# Side-chain swaps in a minibinder against a Pelagibacterium NUDIX hydrolase

The target was a NUDIX hydrolase from Pelagibacterium.

Target sequence: MKPDACSIALFHNLSVFIIQRRYEPFRGLWTLPGGRIEAGESPSECVTRELFEETGFLIEMPRHVLTETIGKGDKRFKLAVFAAIHPFRAPLPSDEIMAWDWTEPDHFAGLETTPNLGKIVRACAAHLEMYDGDL

Starting binder sequence: NKEKKEAIEKLVRIASAEIKKINDEEDFKELLRKVMRRLRKIGADKEEVRNVYKALMAIKKEKKARREREQ

Here is the predicted structure of the unmutated complex.
């Protein structure tokens, strides 16, 4: 029911912003920016804060798209995934980001990514098209 | 170290004063971007950045609430 963490797909046209993680979990893998929800923090507040902390990017009113259970057993956590449109910009990356890119999902096959990244990003893109009509 | 801590505290005081003058959302975003650039230059870690962000957002929230009461 309550998510444990949040992440966000930022789109500019057909490209989505992705980061390569420097630290565990998923060290070295490409994924969406995000982090754990703090006590008293809504998922929307979390994703806005984490995005700023990691990249310096600022958004208003991110759209919740889905919540997915990640992992198995006692390492399971619920991830709330958001989406938003954002201008193409270079981030002000934190130490946690090993590399970053704005890339089309078709290029994910050439990258080592977290599980289900392509599926998640496609769901986010579809949600924005159905809801806002912009990509 | 003490120099980093003092630099961050000064940045927060300056940014806080600027937030009180800003009524436009784009100006607020630009201020936060400037703050982030300076935090990176200072070498602030994630916890320090988080604390600055929370402090500035609390000021923005309080300013908005105060304006609504006065109108």
């Amino acid at each position: 029911m309550k998510p444990d963490a949040c992440s966000i797909a930022l789109f500019h046209n057909l490209s989505v912003f992705i980061i390569q993680r420097r630290y565990e979990p998923f060290r070295g893998l490409w994924t969406l920016p995000g982090g754990r929800i703090e006590a008293g923090e809504s998922p929307s507040e979390c994703v806005t804060r984490e995005l700023f902390e990691e990249t310096g990017f600022l958004i208003e009113m991110p759209r919740h798209v889905l919540t997915e259970t990640i992992g198995k057993g006692d390492k399971r956590f619920k991830l709330a995934v958001f989406a938003a449109i954002h201008p193409f910009r270079a981030p002000l990356p934190s130490d946690e980001i090993m590399a970053w890119d704005w890339t089309e999902p078709d290029h994910f096959a050439g990258l080592e990514t977290t599980p289900n990244l392509g599926k998640i990003v496609r769901a986010c893109a579809a949600h924005l098209e159905m809801y806002d009509g912009d990509l | 170290n003490k120099e980093k801590k003092e630099a961050i505290e000064k940045l927060v005081r300056i940014a806080s004063a600027e937030i009180k003058k800003i009524n436009d959302e784009e100006d607020f975003k630009e201020l936060l971007r400037k703050v982030m650039r300076r935090l990176r230059k200072i070498g602030a870690d994630k916890e320090e950045v988080r604390n600055v962000y929370k402090a500035l957002m609390a000021i923005k929230k309080e300013k908005k609430a105060r304006r609504e009461r006065e109108q």

All structures were predicted, and every judgement of binding was computed from their interfaces rather than measured.

## The binder's arginines and their neighbours

The first mutant was V49F/R50N. On binder helix 3, V49 rested against target E53, while R50 formed salt bridges with target E38 and E53 and lay against target R49. The modelled interface deteriorated sharply. F49 reached target F52, but N50 touched only target R49. Losing a positive charge between the glutamates was a likely cause, although the bulkier F49 may have contributed.

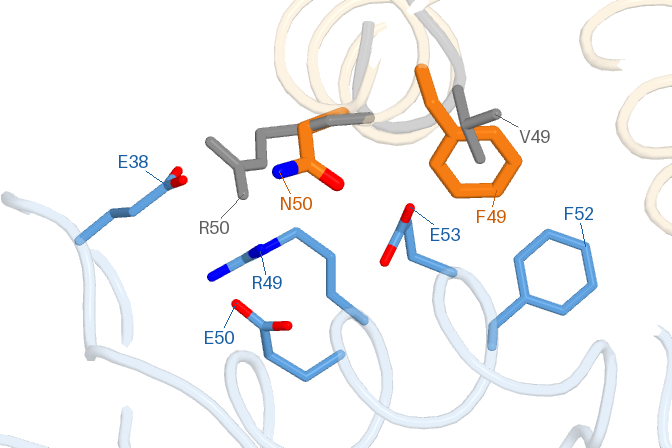
V49F/R50N near target E38, R49, F52 and E53, with old side chains in gray, new ones in orange and target residues in blue. Throughout, dashed lines are the polar contacts of just the one model drawn; the text counts only contacts that most of the models share.

The starting design remained the parent for L32I/R40V, on helix 2. L32 lay against target F52 and L58, and R40 hydrogen-bonded to the backbone of target E53, L92 and P93. This mutant came out far behind in the prediction and could not be placed reliably on the target. Valine has no side-chain hydrogen-bond donor, and both new residues are β-branched, which may have suited the helix poorly.

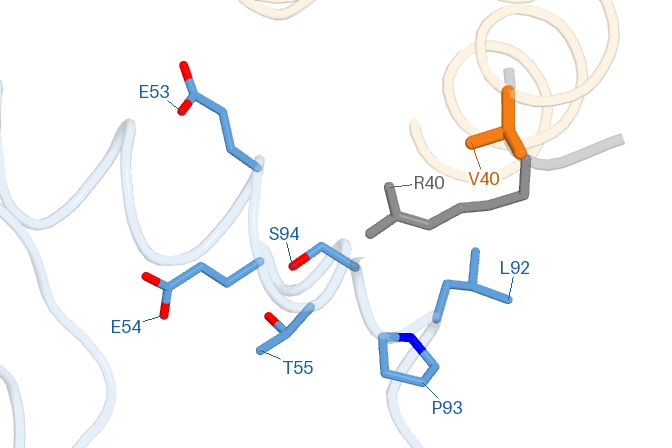
R40V beside target E53, L92, P93 and S94.

R37A/R40V paired the same valine with a swap at binder R37, which leaned on target L92. The pair was expected to hurt binding greatly. A37 only grazed L92, while V40 touched it but made none of the backbone hydrogen bonds. Their loss probably mattered, since exposed backbone carbonyls gain little from a nonpolar neighbour.

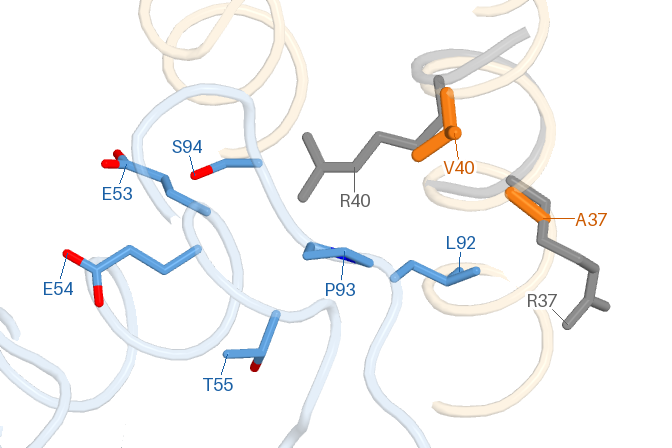
R37A/R40V with target E53, L92, P93 and S94.

E25Y/Y53N replaced binder E25, which sat close to the like-charged target E60, and binder Y53, which lay against target R49 and F52. The prediction put it well behind the parent. No dependable binding arrangement emerged, so contacts could not explain the result, though asparagine would cover much less surface than a tyrosine ring.

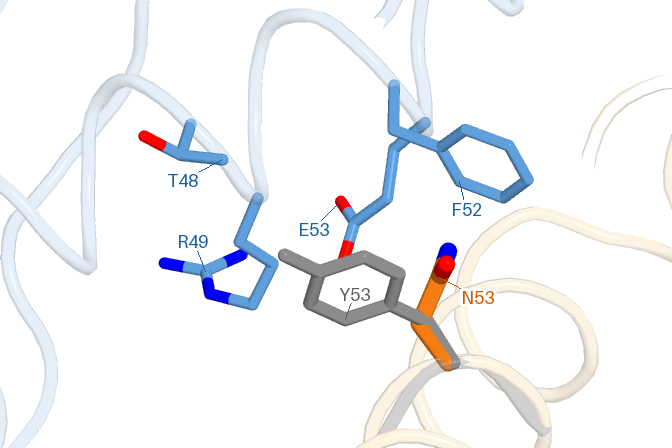
Y53N laid onto the parent's pose, beside target T48, R49, F52 and E53.

In R50L/Y53Q, the binder gave up both the arginine bridging target E38 and E53 and the ring against target R49 and F52. The modelled interface deteriorated severely, leaving the binder's position uncertain. Helix 3 may have been unable to lose its charge pairing and aromatic packing together.

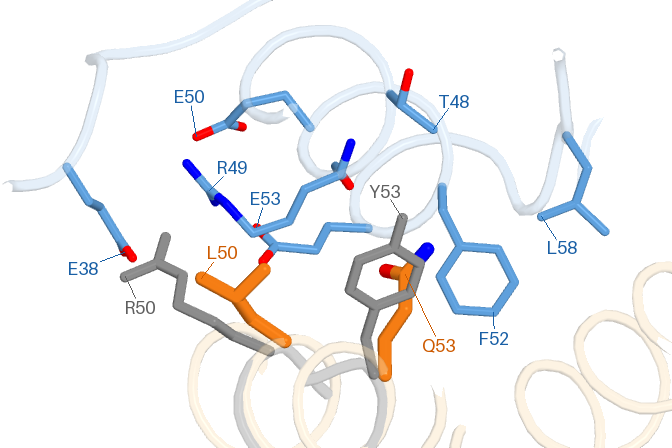
R50L/Y53Q superimposed on the parent's pose, with target E38, R49, F52 and E53.

R40F/R50Y put aromatic rings in place of binder R40, which held the target backbone, and R50, which paired with target glutamates. A large loss of binding was predicted, again without a trustworthy docked structure. Neither ring offers arginine's positive charge, which plausibly suited these carbonyl-rich and acidic sites.

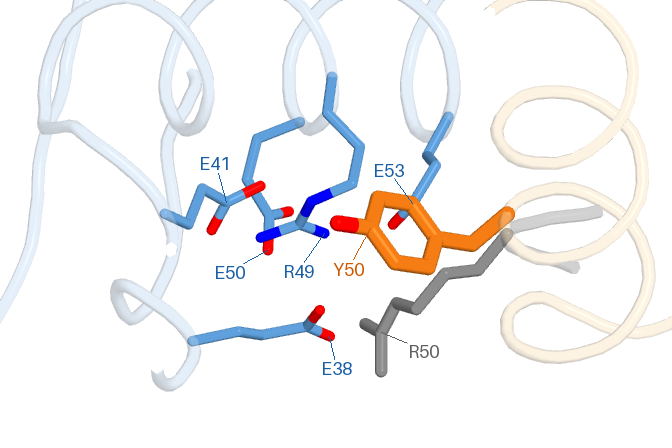
R50Y laid onto the parent's pose, near target E38, E41, R49 and E53.

## Around target E60, F52 and L92

E25Q/R37A neutralized the binder glutamate beside target E60 and shortened the arginine resting on target L92. The modelled interface improved, and this mutant became the parent. Q25 hydrogen-bonded to E60, whereas A37 scarcely reached L92. Elsewhere, binder F28 met target L58, binder E30 paired with target R89, and binder R33 bonded to the backbone of target A90, although binder K46 lost its salt bridge to target E50. Relief of charge repulsion at E60 was a reasonable explanation, but neither swap was tested alone.

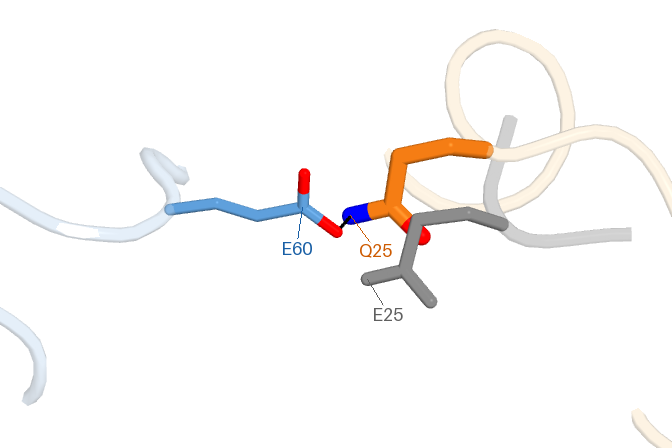
E25Q next to target E60.

F28V/Y53L exchanged binder rings for aliphatic side chains, at F28 against target L58 and at Y53 against target R49 and F52. It fell far behind the new parent in the prediction, with no reliable placement. Hydrophobic character alone was apparently insufficient at one or both positions.

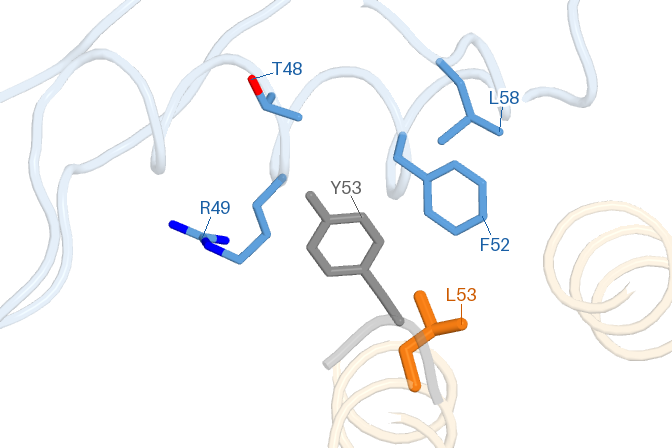
Y53L among target T48, R49, F52 and L58.

I14L/R40Q combined a swap on binder helix 1, where I14 had no consistent target contact, with one at the arginine bonded to the backbone of target E53, L92 and P93. Predicted binding was essentially unchanged, and the parent was kept. L14 stayed out of the interface, while Q40 retained the hydrogen bonds to L92 and P93. Set against the valine and phenylalanine mutants, this suggested that position 40 needed a hydrogen-bond donor more than a charge.

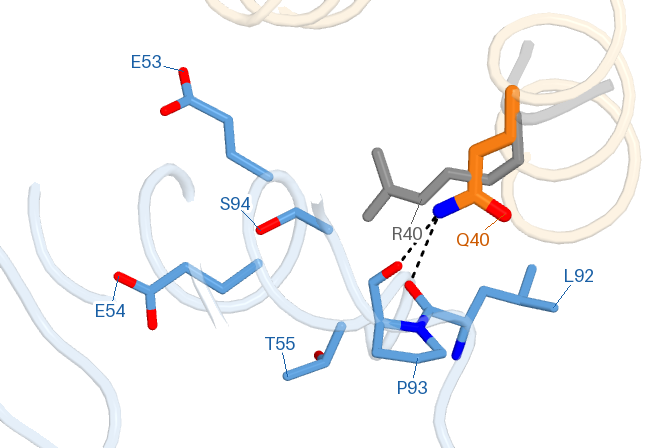
R40Q alongside target E53, L92, P93 and S94.

K46N/Y53F removed the binder lysine paired with target E96 and the hydroxyl of the tyrosine lying on target R49 and F52. Together the swaps were expected to hurt badly, and the complex could not be modelled with confidence. The salt bridge, the hydroxyl or both may have been important.

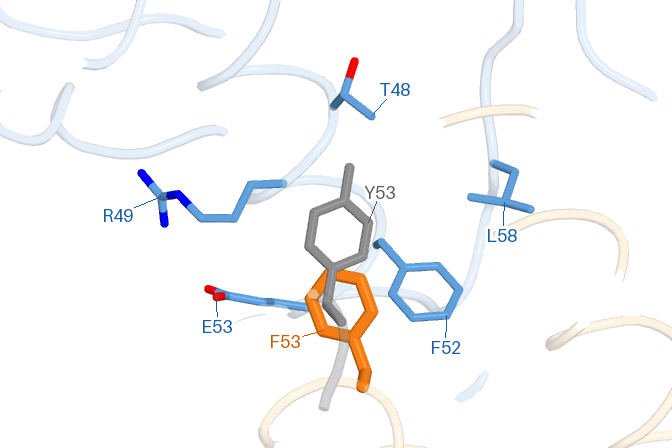
Y53F beside target T48, R49, F52 and E53.

Next came R33N/A37S. Binder R33 lay along target R89 and L92 and bonded to the backbone of target A90, while A37 just brushed L92. The modelled interface deteriorated markedly. N33 made only glancing contact with target G56, R89 and L92, and S37 remained marginal. Asparagine was probably too short to hold this loop.

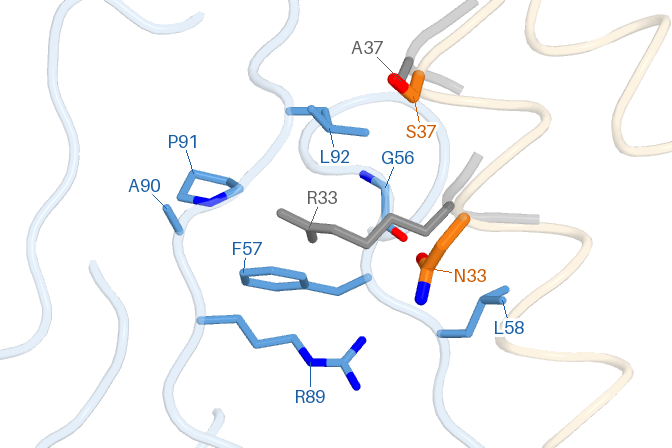
R33N/A37S facing target G56, R89, A90 and L92.

M36F/V49A altered the middle of the interface, where binder M36 touched target F52, E53, G56 and L92 and binder V49 touched target E53. The mutant trailed the parent by a wide margin in the prediction and had no well-defined bound position. A rigid ring may have crowded the site at position 36, though trimming V49 could also have cost packing.

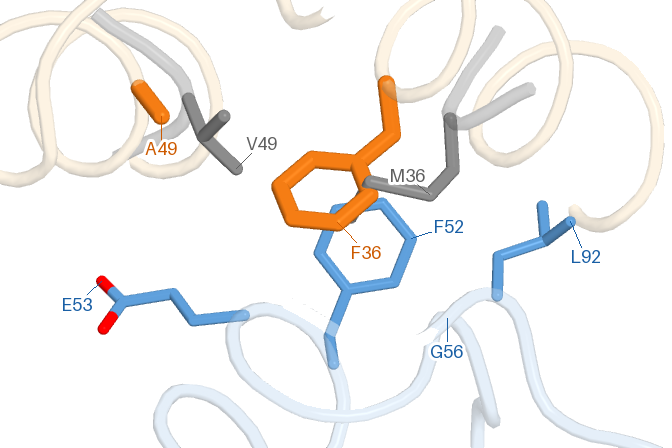
M36F/V49A with target F52, E53, G56 and L92.

Q25F/K46V changed opposite ends of the interface: binder Q25 hydrogen-bonded to target E60, and binder K46 paired with target E96. Binding was predicted to suffer greatly. F25 spread over target L58, I59 and E60, but V46 hardly reached target E53 or E96. The added nonpolar contact seemingly did not repay the lost hydrogen bond and salt bridge.

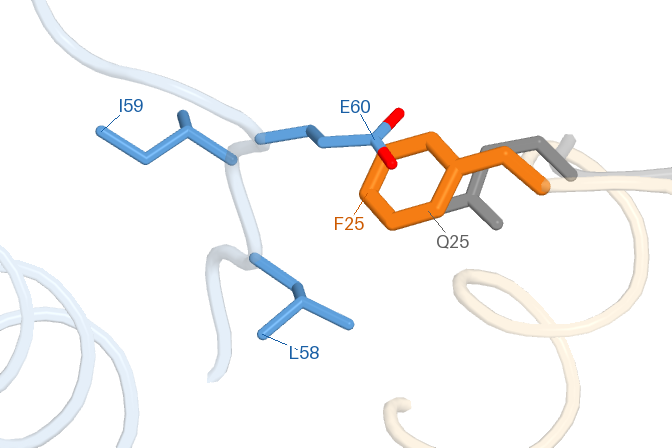
Q25F against target L58, I59 and E60.

## Target E38 and the loop around R89

F28V/R50K shrank the binder ring on target L58 and substituted lysine for the arginine bridging target E38 and E53. The prediction was about level with the parent, which was retained. V28 nearly lost L58, while K50 kept the E38 salt bridge and still lay against E53. Binder M57 and K60 picked up contacts with target L58 and E60, respectively, perhaps in compensation. A positive charge appeared to be the main need at position 50, and the tolerance of V28 pointed to Y53L as the likelier liability in F28V/Y53L.

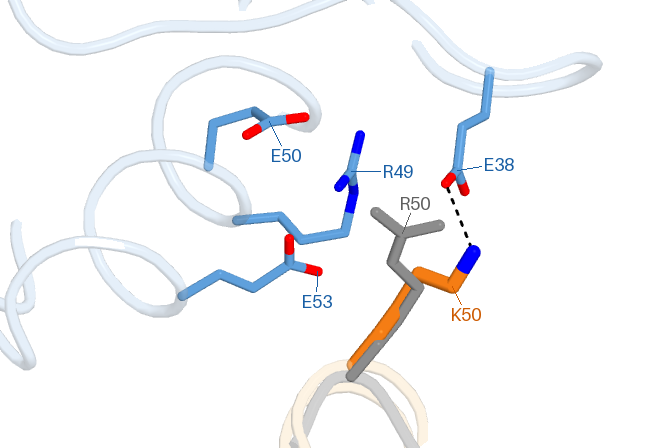
R50K near target E38, R49, E50 and E53.

M36S/R50N placed small polar residues where binder M36 had touched target F52 and its neighbours and where R50 had paired with target E38 and E53. The modelled interface deteriorated heavily, and no convincing arrangement was found. This fitted a need for charge at position 50, though serine beside F52 may have added to the cost.

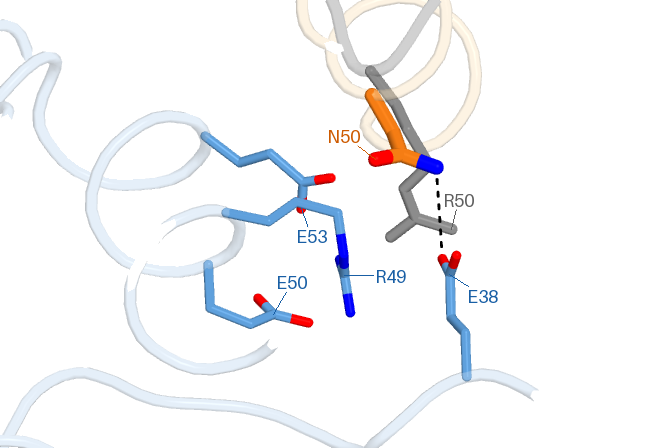
R50N with target E38, R49, E50 and E53.

E30R/K54H involved the salt bridges from binder E30 to target R89 and from binder K54 to target E38. It came out far behind in the prediction. R30 had no lasting target contact, and H54 made a hydrogen bond to E38 in place of the salt bridge. Reversing the charge opposite R89 and introducing a mostly neutral histidine opposite E38 could each have weakened the attraction.

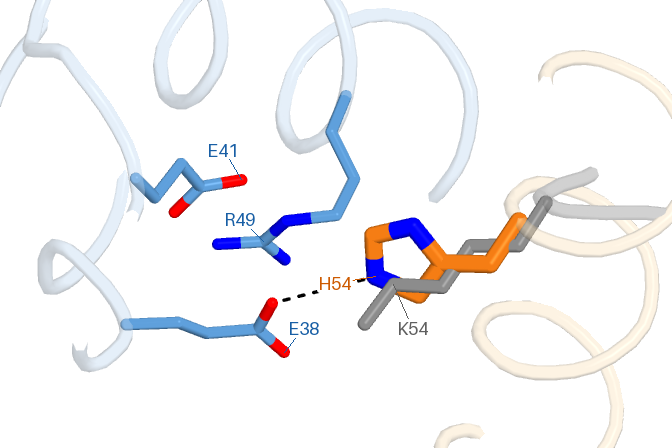
K54H beside target E38, E41 and R49.

R33K/M36D changed the binder arginine bonded to the backbone of target A90 and the methionine lying on target F52 and E53. These swaps were expected to hurt severely, and the binder's placement became unreliable. Aspartate would bring a negative charge against a hydrophobic ring and a glutamate, a plausible penalty, but the lysine's share was unknown.

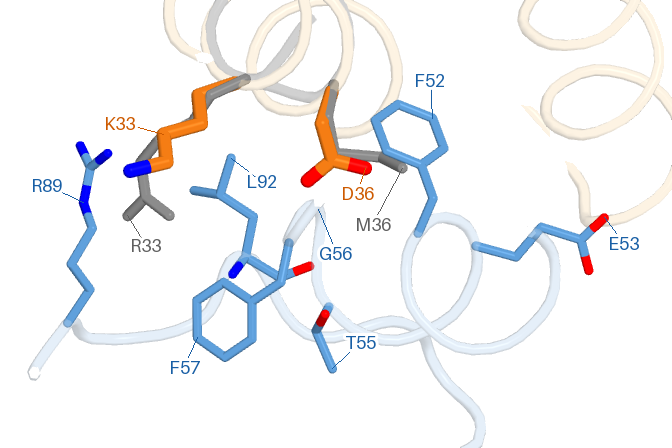
R33K/M36D laid onto the parent's pose, with target F52, E53, R89 and L92.

In R38V/K54R, binder R38 had no persistent target contact, and binder K54 paired with target E38. The mutant came out ahead in the prediction and became the parent. V38 likewise stayed clear of the target, while R54 formed salt bridges with both target E38 and E41, despite approaching the positive target R49. Arginine's broader charged group may have spanned the glutamates better, although an indirect effect of V38 could not be excluded.

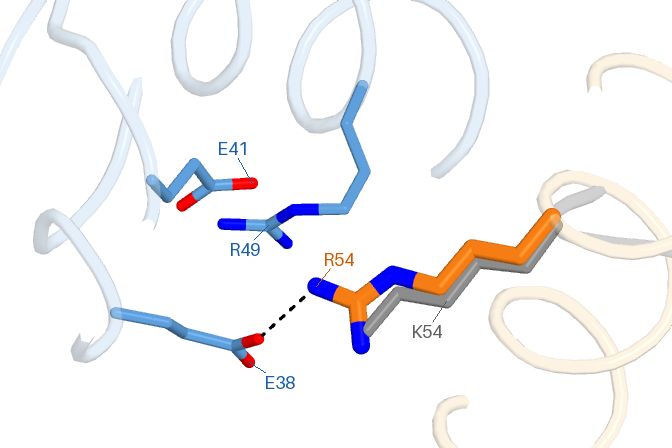
K54R with target E38, E41 and R49.

R33Y/M36A replaced binder R33, which bonded to target A90 but sat near the like-charged target R89, and binder M36, which touched target F52, E53, G56 and L92. The modelled interface improved, and both swaps were carried forward. Y33 kept the A90 backbone bond and lay against target F57, R89 and L92, while A36 touched only F52. Binder A37 and V49 settled against target L92 and F52, respectively, although binder Q25 lost its hydrogen bond to target E60. Tyrosine probably preserved reach while removing repulsion, and alanine may have made room for it, but their effects were not separated.

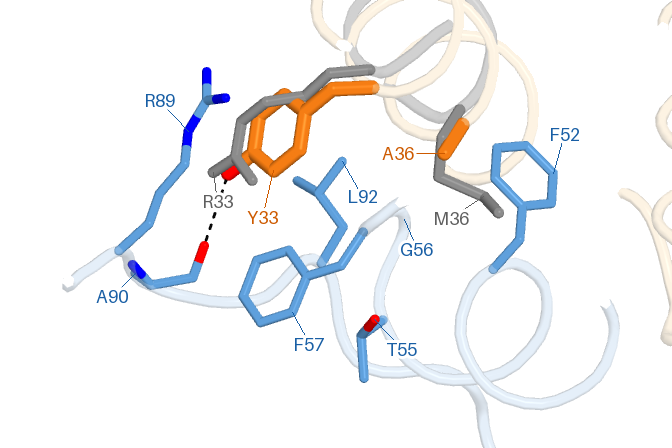
R33Y/M36A among target F52, F57, R89, A90 and L92.

## The whole interface

The best design overall carried E25Q/R33Y/M36A/R37A/R38V/K54R and came out far ahead of the starting binder in the prediction.

Final binder sequence: NKEKKEAIEKLVRIASAEIKKINDQEDFKELLYKVAAVLRKIGADKEEVRNVYRALMAIKKEKKARREREQ

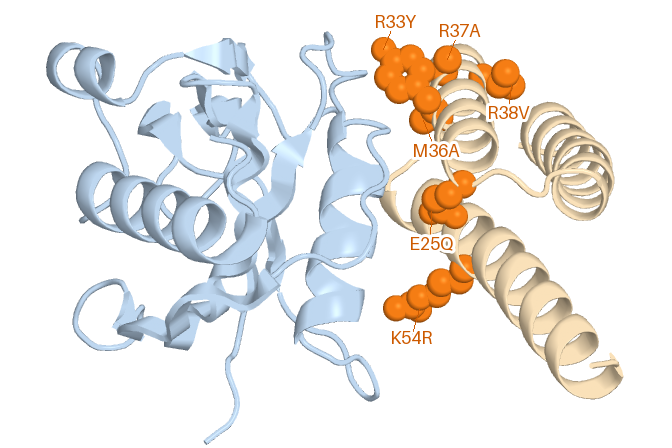
The final complex, with the target in pale blue, the binder in pale orange and side chains that differ from the start as orange spheres.

Against this target, the predictions favored a nonpolar centre on binder helices 2 and 3, with L32, A36, V49 and Y53 gathered around target F52. Every mutant lacking Y53 lost its reliable placement, even with phenylalanine, though each also carried another swap. Position 36 accepted methionine, or alanine alongside Y33, whereas mutants with an aromatic, polar or acidic residue there fared poorly.

Along the target loop from R89 to S94, the predictions favored long side chains able to hydrogen-bond to backbone: tyrosine or arginine at binder position 33, and arginine or glutamine at 40. Elsewhere they favored complementary charge, with arginine or lysine at 50 and 54 facing target E38 and its acidic neighbours, lysine at 46 facing target E96, glutamate at 30 facing target R89, and a neutral glutamine at 25 beside target E60. Because all swaps came in pairs, these preferences remain inferences. The changes most consistently disfavored were removing the positive charge at 46 or 50, placing a nonpolar residue at 40, and replacing the tyrosine at 53.